# Antibody Fv designs against a Burkholderiales DUF4224 domain-containing protein

Target: MSDSNPFLDDPDLKRLTGRQQKSRQIEWLREAGIPFRVNATGHPVVLWAALTGKNATAKEGWHPRALEA

Starting Fv, numbered sequentially along each chain: VH: QVQLPESGPRLVKPSETLSLTCSVSGELIDSFQKIWTWIRQHPGKGLEWIGNIFFLGYTDYSPSLKTRLTISIDTSKNQFYLRLNSATAADTAVYYCARLLRLRLGPTRFVFAMDVWGQGTTVTVSS VL: DIVMTQSPLSLPVTPGEPASISCRSSQSLVNSDGDNRLDWYLQKPGQSPQLLIYLASERFSGVPDRFSGSGSGTYFTLKISRVEAEDVGVYYCMQNVQDAYTFGQGTKVEIK

In silico complex, binder last:
Amino acid sequence: MSDSNPFLDDPDLKRLTGRQQKSRQIEWLREAGIPFRVNATGHPVVLWAALTGKNATAKEGWHPRALEA
Amino acid sequence: QVQLPESGPRLVKPSETLSLTCSVSGELIDSFQKIWTWIRQHPGKGLEWIGNIFFLGYTDYSPSLKTRLTISIDTSKNQFYLRLNSATAADTAVYYCARLLRLRLGPTRFVFAMDVWGQGTTVTVSS
Amino acid sequence: DIVMTQSPLSLPVTPGEPASISCRSSQSLVNSDGDNRLDWYLQKPGQSPQLLIYLASERFSGVPDRFSGSGSGTYFTLKISRVEAEDVGVYYCMQNVQDAYTFGQGTKVEIK
């Protein structure tokens, strides 16, 4: 099955983190050591590549800003 | 103590679907620290990666097989599956399931490696 | 597709001798973090593959220290400082830097 969306959606994030609130999801992602970014509305943004370790070579410009914290 | 027995029919007729099950024992399959993998080895040849599945259902397939390939997961049964449609003699191989383990290298740095492999099951595609 | 080429394909050894296997990739195996995404596996006769080395040089837990990996970019080497009888089998390198994981064709190590 091909997934054209490179990001986890909201149900995926809830199932991954076990948390509903975005601040709690962010806390969990940091503790788990999963690369992510926070968008302008405060939502965590997680690539599937951040979970699978496989580079999406078609999207070379993406860099997780959360790793700089 | 983690084991990954493969199961399914050992003989498949051409044009039919090759179907295998990997039954994970010794741990739960629904972990972000694991990725579940199918690998095959043709007679007298080397290893070939087939595809991966993450417990949330995200799949990643070998480009050469992806038009015929479905990998799926059932966390309630602690199993993941391989379906390869339109089998030909070229699909005759030993099929392995394997675990890609997330190896933490630092606070945010990691890599996956195939640290546990099943015993392998031979599938022959023949009339 | 990254093509992985191993040399030699057959390596007869005497127990106690060193052994060296090379693996060359058609493209760099360095990912965005600077890591060389190259693993080494051993498949002993009649067995499933087992992990030896990851990230080009990191020994997996329980792997004897006579095994060492080195290299970067497109050229990698696995060395066995003193081959033992239990080390016979087929050694594979594998890249996991890009979409399709690919293996080398294997190097058969056997006692002569």

All structures and outcomes here are computed predictions, untested by experiment.

Round 1. Heavy-chain F54S + light-chain V97F. F54, in CDR-H2, rested against target W48 and L51, while V97 grazed target N55. The modelled variant seemed a far weaker binder than the starting design and was dropped. No reliable pose emerged, but small, polar serine probably could not cover the hydrophobic helix surface.

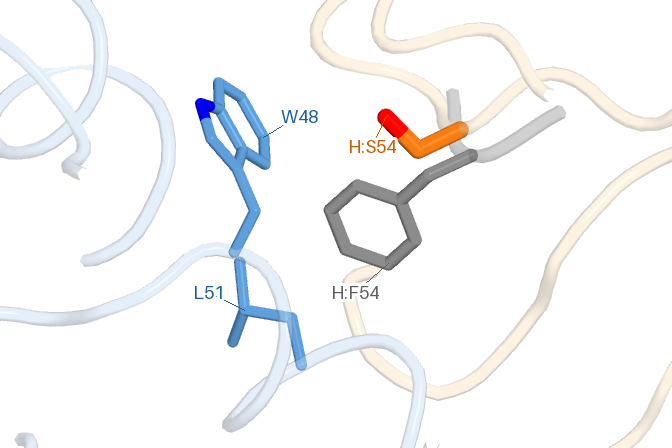
Heavy-chain F54S near target W48 and L51, with the old side chain gray, the new one orange and target residues blue. The close-ups each come from a single predicted structure, whose polar contacts are dashed; only those that persist from model to model count as bonds in the text.

Round 2. Heavy-chain F54W + G57E + Y58M. F54 contacted target W48 and L51, Y58 contacted target W48 and T52, and G57 had no steady partner. Predicted binding worsened, and the edits were discarded. W54 additionally reached target L16 and E57 brushed target R15, but M58 lost T52 and heavy-chain F112 lost L51. Extra bulk may have disturbed neighbouring packing.

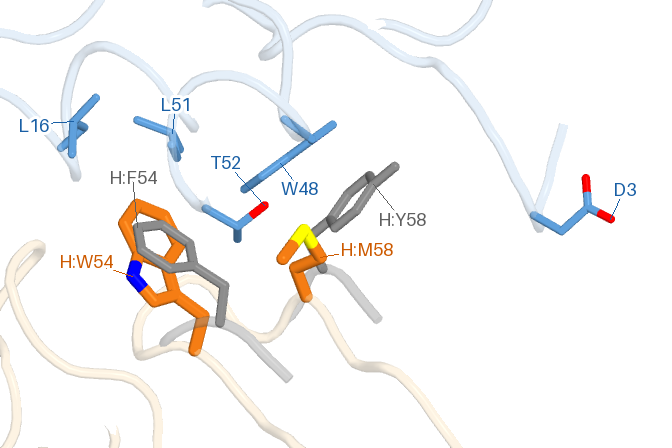
Heavy-chain F54W + Y58M near target L16, W48, L51 and T52.

Round 3. Heavy-chain F32W + Y61Q + R104G. F32, in CDR-H1, lay against target W28, A32 and I34; R104 skimmed target E31 to G33, and Y61 had no steady contact. Predicted binding was about level, so the starting design stayed. W32 kept the hydrophobic patch and added target L16, suggesting room for a larger ring. Neither Q61 nor G104 engaged the target.

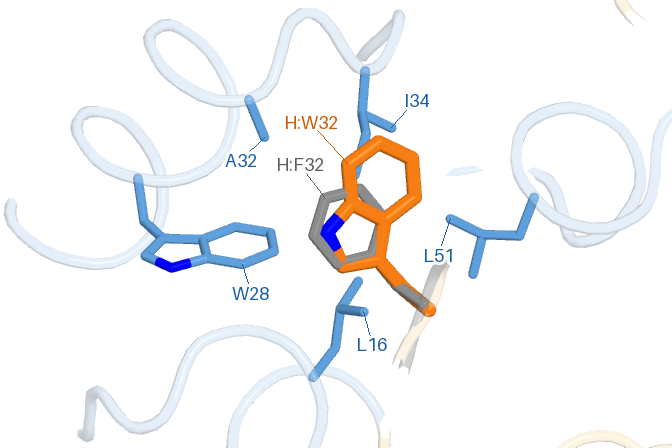
Heavy-chain F32W near target L16, W28, A32 and I34.

Round 4. Heavy-chain F32G + F55S + light-chain Y101F. F32 covered the target's W28 patch, F55 made a backbone hydrogen bond to target R15, and Y101 leaned on target K54. The edits were predicted to leave a far poorer binder and were rejected. No dependable pose was found. Removing the heavy-chain rings plausibly cost hydrophobic packing or loop support.

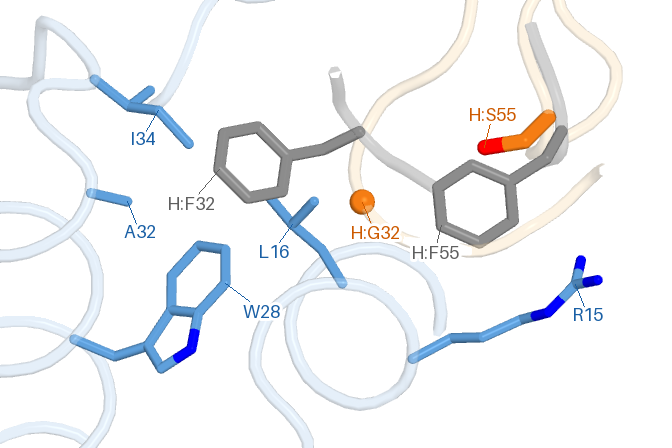
Heavy-chain F32G + F55S, overlaid on the earlier pose, near target R15, W28, A32 and I34.

Round 5. Heavy-chain F32V + I35S + light-chain D99E. F32 contacted target W28, A32 and I34, I35 contacted target T52, and D99 had a backbone hydrogen bond with target K54. The variant seemed weaker in the model and was dropped. In a shifted pose, V32 traded target A32 for L16, S35 hydrogen-bonded to T52's backbone, and E99 formed a salt bridge with K54. These polar gains apparently did not repay the smaller hydrophobic side chains.

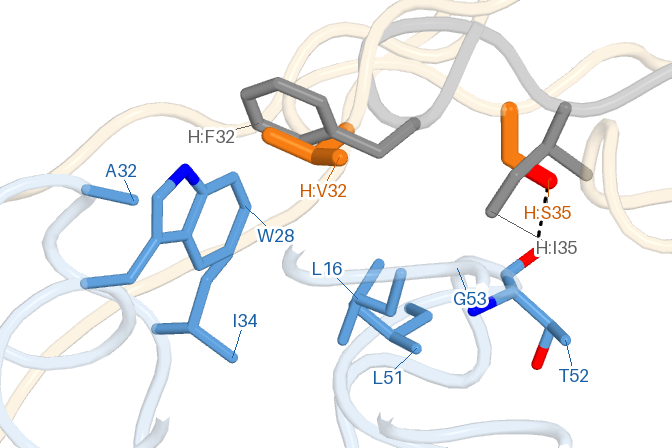
Heavy-chain F32V + I35S near target L16, W28, A32, I34 and T52.

Round 6. Heavy-chain L56N + T108H + light-chain S32N. L56 lay against target R15 and W48, T108 against target L67, and S32 grazed target N55. Predicted binding declined, and nothing was kept. N56 retained only W48, H108 skimmed target R30 to G33, and N32 gained a backbone hydrogen bond with N55. The pose moved and heavy-chain F32 left the W28 patch, a likely cost.

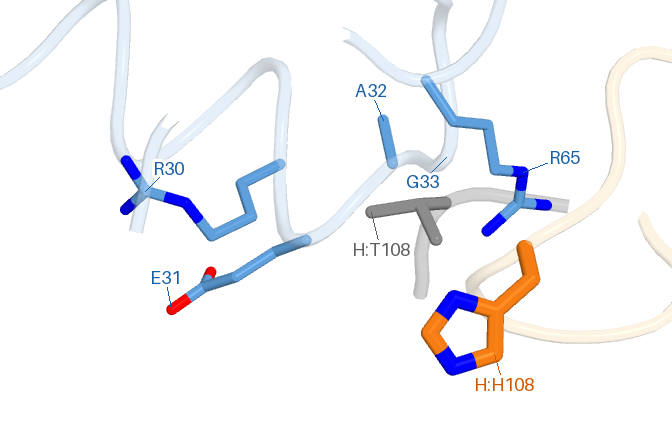
Heavy-chain T108H near target R30, E31, A32 and G33, with the old binder overlaid on the new pose.

Round 7. Heavy-chain Q33K + Y58R. Q33 had no steady partner, and Y58 rested on target W48 and T52. Binding was predicted to be tighter, and this became the best design so far. R58 kept W48 while hydrogen-bonding to target S4 and the backbone of N5, and heavy-chain R102 gained bonds to the target backbone at A50 and L51. K33 made no steady contact, so arginine's long stem and polar tip were the likelier cause.

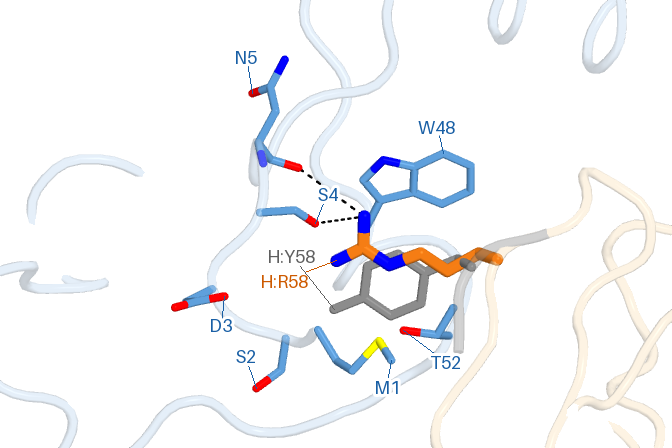
Heavy-chain Y58R near target D3, S4, N5, W48 and T52.

Round 8. Heavy-chain R58K + F110I + light-chain A100I. R58 linked target S4, N5 and W48, F110 in CDR-H3 covered target A50 and G53, and A100 brushed target K54. The edits were predicted to make a poorer binder and were discarded. I110 kept its partners and I100 had none, while K58 held only W48. Positive charge alone apparently could not replace arginine's reach and hydrogen bonding.

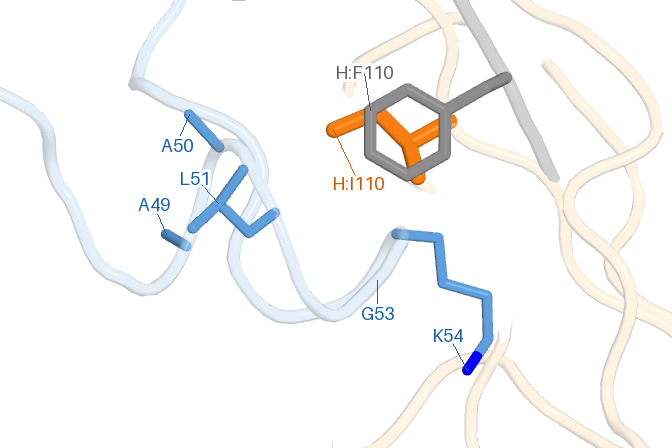
Heavy-chain F110I near target A50 and G53, with the old binder overlaid on the new pose.

Round 9. Heavy-chain F32Y + F54L. F32 sat on target W28, A32 and I34, and F54 on target W48 and L51. The modelled variant seemed about equal to the best design so far and was not adopted. Y32 kept its partners, and L54 kept its own and added target T52, suggesting that leucine could replace the ring. Salt bridges to target K54 appeared, but heavy-chain R102 lost its bonds to target A50 and L51.

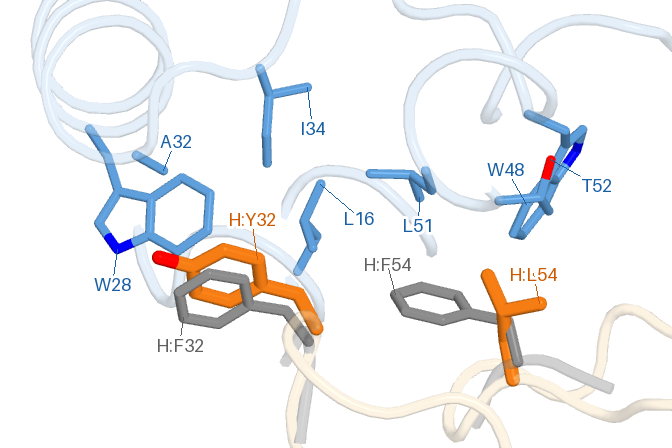
Heavy-chain F32Y + F54L near target W28, A32, I34, W48, L51 and T52.

Round 10. Heavy-chain F54W + light-chain N31S + Y101R. F54 contacted target W48 and L51, N31 grazed target N55, and Y101 lay along target K54. Predicted binding worsened sharply, and the edits were rejected. W54 added target T52 and S31 still grazed N55, but R101 put positive charge beside K54. Repulsion or tryptophan's bulk may explain the shifted pose, in which heavy-chain R58 and R102 lost hydrogen bonds.

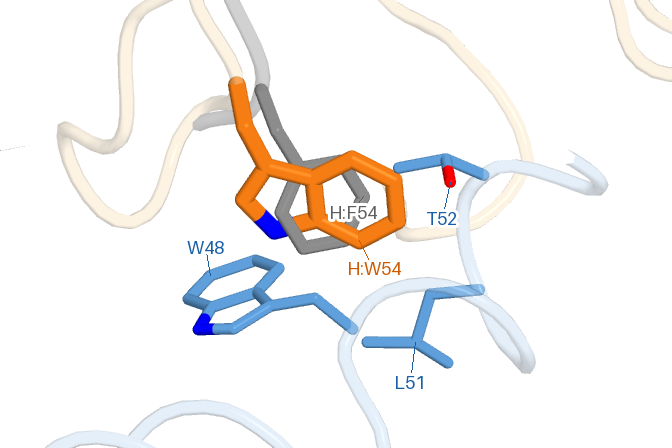
Heavy-chain F54W near target W48, L51 and T52.

Round 11. Heavy-chain F55L + light-chain V97L. F55 had a backbone hydrogen bond with target R15 and touched target L16; V97 had no steady contact. Binding was predicted to be far looser, and the variant was dropped. It had no convincing pose. Because leucine retains the same backbone groups, the ring itself may have mattered, though V97L could have contributed.

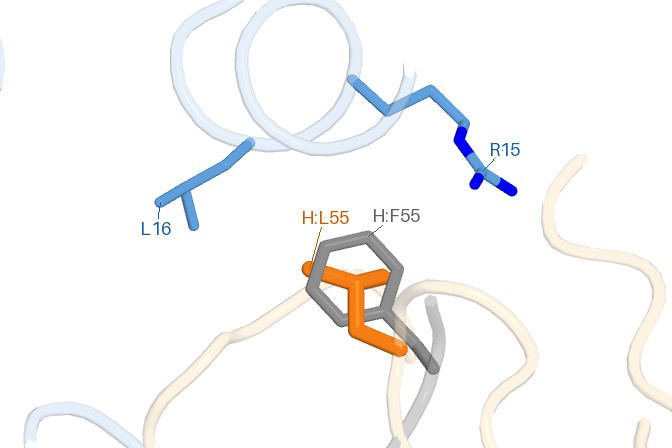
Heavy-chain F55L near target R15 and L16.

Round 12. Heavy-chain F32Y + M114I + light-chain R37L. F32 covered target W28, A32 and I34, M114 had no steady partner, and R37 brushed target G53. The edits were predicted to give a better binder, which became the best design so far. Y32 kept the same partners, while I114 and L37 had none. Heavy-chain R58 exchanged its bond to target S4 for a salt bridge with D3, R104 bonded to the backbone of target E31, and F110 reached target P35. Since F32Y had also appeared in a level result, indirect loop adjustment may have helped, but no edit was isolated.

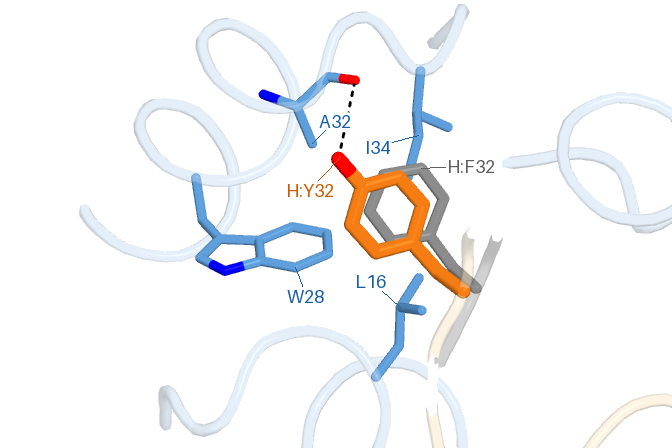
Heavy-chain F32Y near target W28, A32 and I34.

Round 13. Heavy-chain F112A + light-chain Y101R. F112, in CDR-H3, covered target L51, T52 and G53, and Y101 rested on target K54. The modelled variant seemed far weaker and was discarded. A112 made only a backbone hydrogen bond with target N55, which R101 merely grazed. Losing aromatic packing around the end of the target helix was the likely cost.

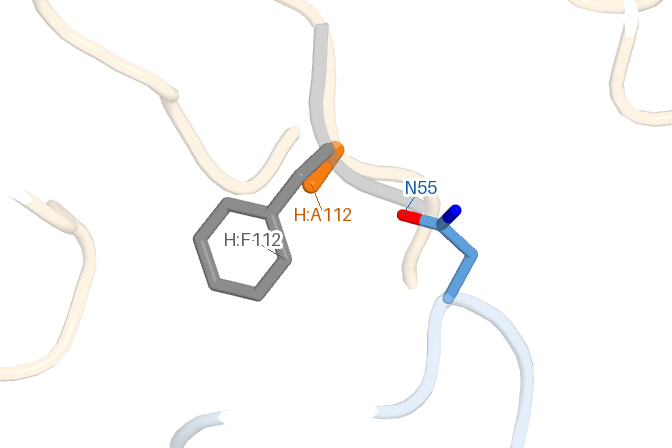
Heavy-chain F112A near target N55, with the old binder overlaid on the new pose.

Round 14. Heavy-chain F55N + Y61W. F55 now only brushed target R15, and Y61 brushed target M1. Predicted binding fell steeply, and neither edit was kept. No reliable pose was found, which such light contacts did not explain. The same had followed every replacement of F55, hinting that its ring supported CDR-H2.

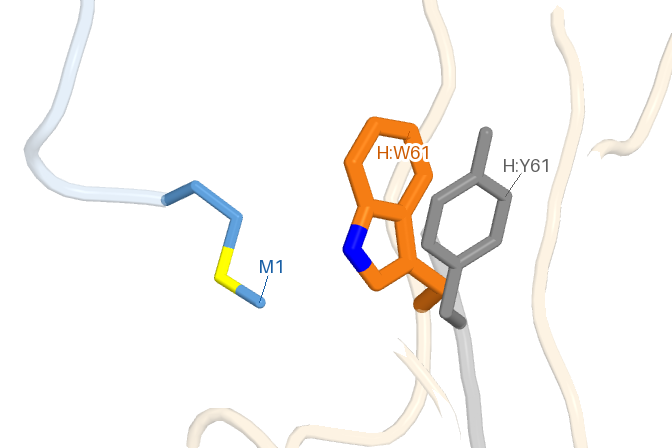
Heavy-chain Y61W near target M1.

Round 15. Heavy-chain N52D + R102N. N52 grazed target K54, and R102 hydrogen-bonded to the backbone of target A50. Binding was predicted to be far looser, and the variant was rejected. The pose shifted, with D52 forming a salt bridge to K54 and N102 making no steady contact. Asparagine was probably too short to reach the target backbone, and the new charge pair did not compensate.

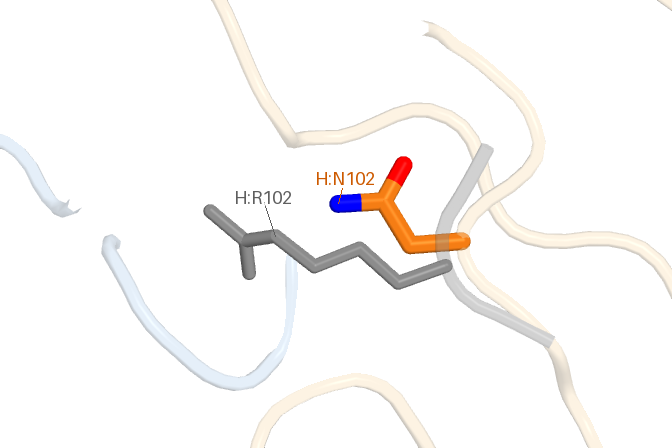
Heavy-chain R102N, with the old binder overlaid on the new pose and no target residue close enough to draw.

Round 16. Heavy-chain F54W + light-chain D99G. F54 contacted target W48, L51 and T52, while D99 lay against target K54 with a backbone hydrogen bond. The edits were predicted to leave a far poorer binder and were dropped. In a shifted pose, W54 lost T52, G99 only brushed K54, and heavy-chain R102 lost target A50. Crowding by tryptophan and a looser hold on K54 were both plausible causes.

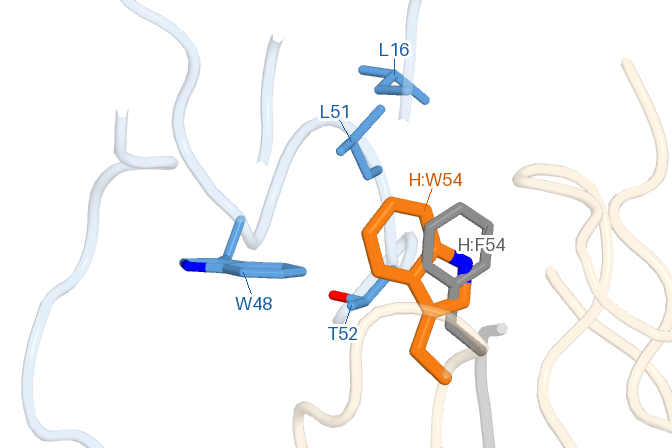
Heavy-chain F54W near target L16, W48, L51 and T52.

The best design overall came from round 12 and carried heavy-chain F32Y + Q33K + Y58R + M114I + light-chain R37L. It was predicted to bind far better than the start, with moderate confidence in its interface.

Final sequence: VH: QVQLPESGPRLVKPSETLSLTCSVSGELIDSYKKIWTWIRQHPGKGLEWIGNIFFLGRTDYSPSLKTRLTISIDTSKNQFYLRLNSATAADTAVYYCARLLRLRLGPTRFVFAIDVWGQGTTVTVSS VL: DIVMTQSPLSLPVTPGEPASISCRSSQSLVNSDGDNLLDWYLQKPGQSPQLLIYLASERFSGVPDRFSGSGSGTYFTLKISRVEAEDVGVYYCMQNVQDAYTFGQGTKVEIK

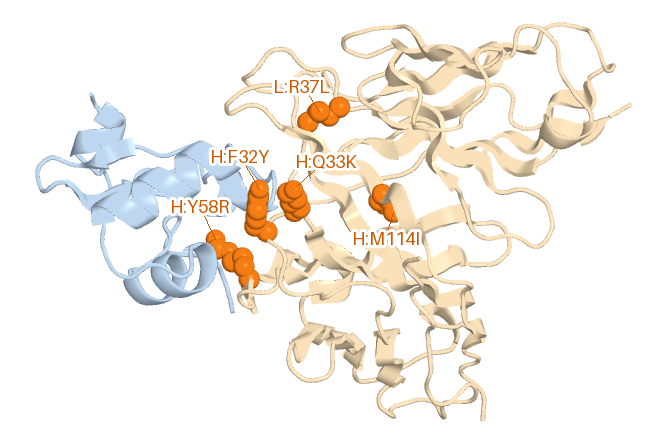
The final complex, with the target pale blue, the binder pale orange and side chains that differ from the start as orange spheres.

The predictions favored hydrophobic cover on two target surfaces. The W28, A32 and I34 patch suited an aromatic residue at heavy-chain 32. The stretch from W48 to G53 suited phenylalanine or leucine at heavy-chain 54, supported by heavy-chain I35, L56, F110 and F112. Around these, the models favored arginine at heavy-chain 58 to reach the target's N-terminal loop and at 102 to reach its backbone, with light-chain D99 and Y101 against target K54.

Changes to avoid, on these predictions, were replacing heavy-chain F55, putting tryptophan or serine at heavy-chain 54, swapping the aromatics at heavy-chain 32 or 112 for small residues, and placing arginine at light-chain 101. Added salt bridges to target K54 never accompanied a predicted gain. Every round combined edits, so these preferences remained inferences.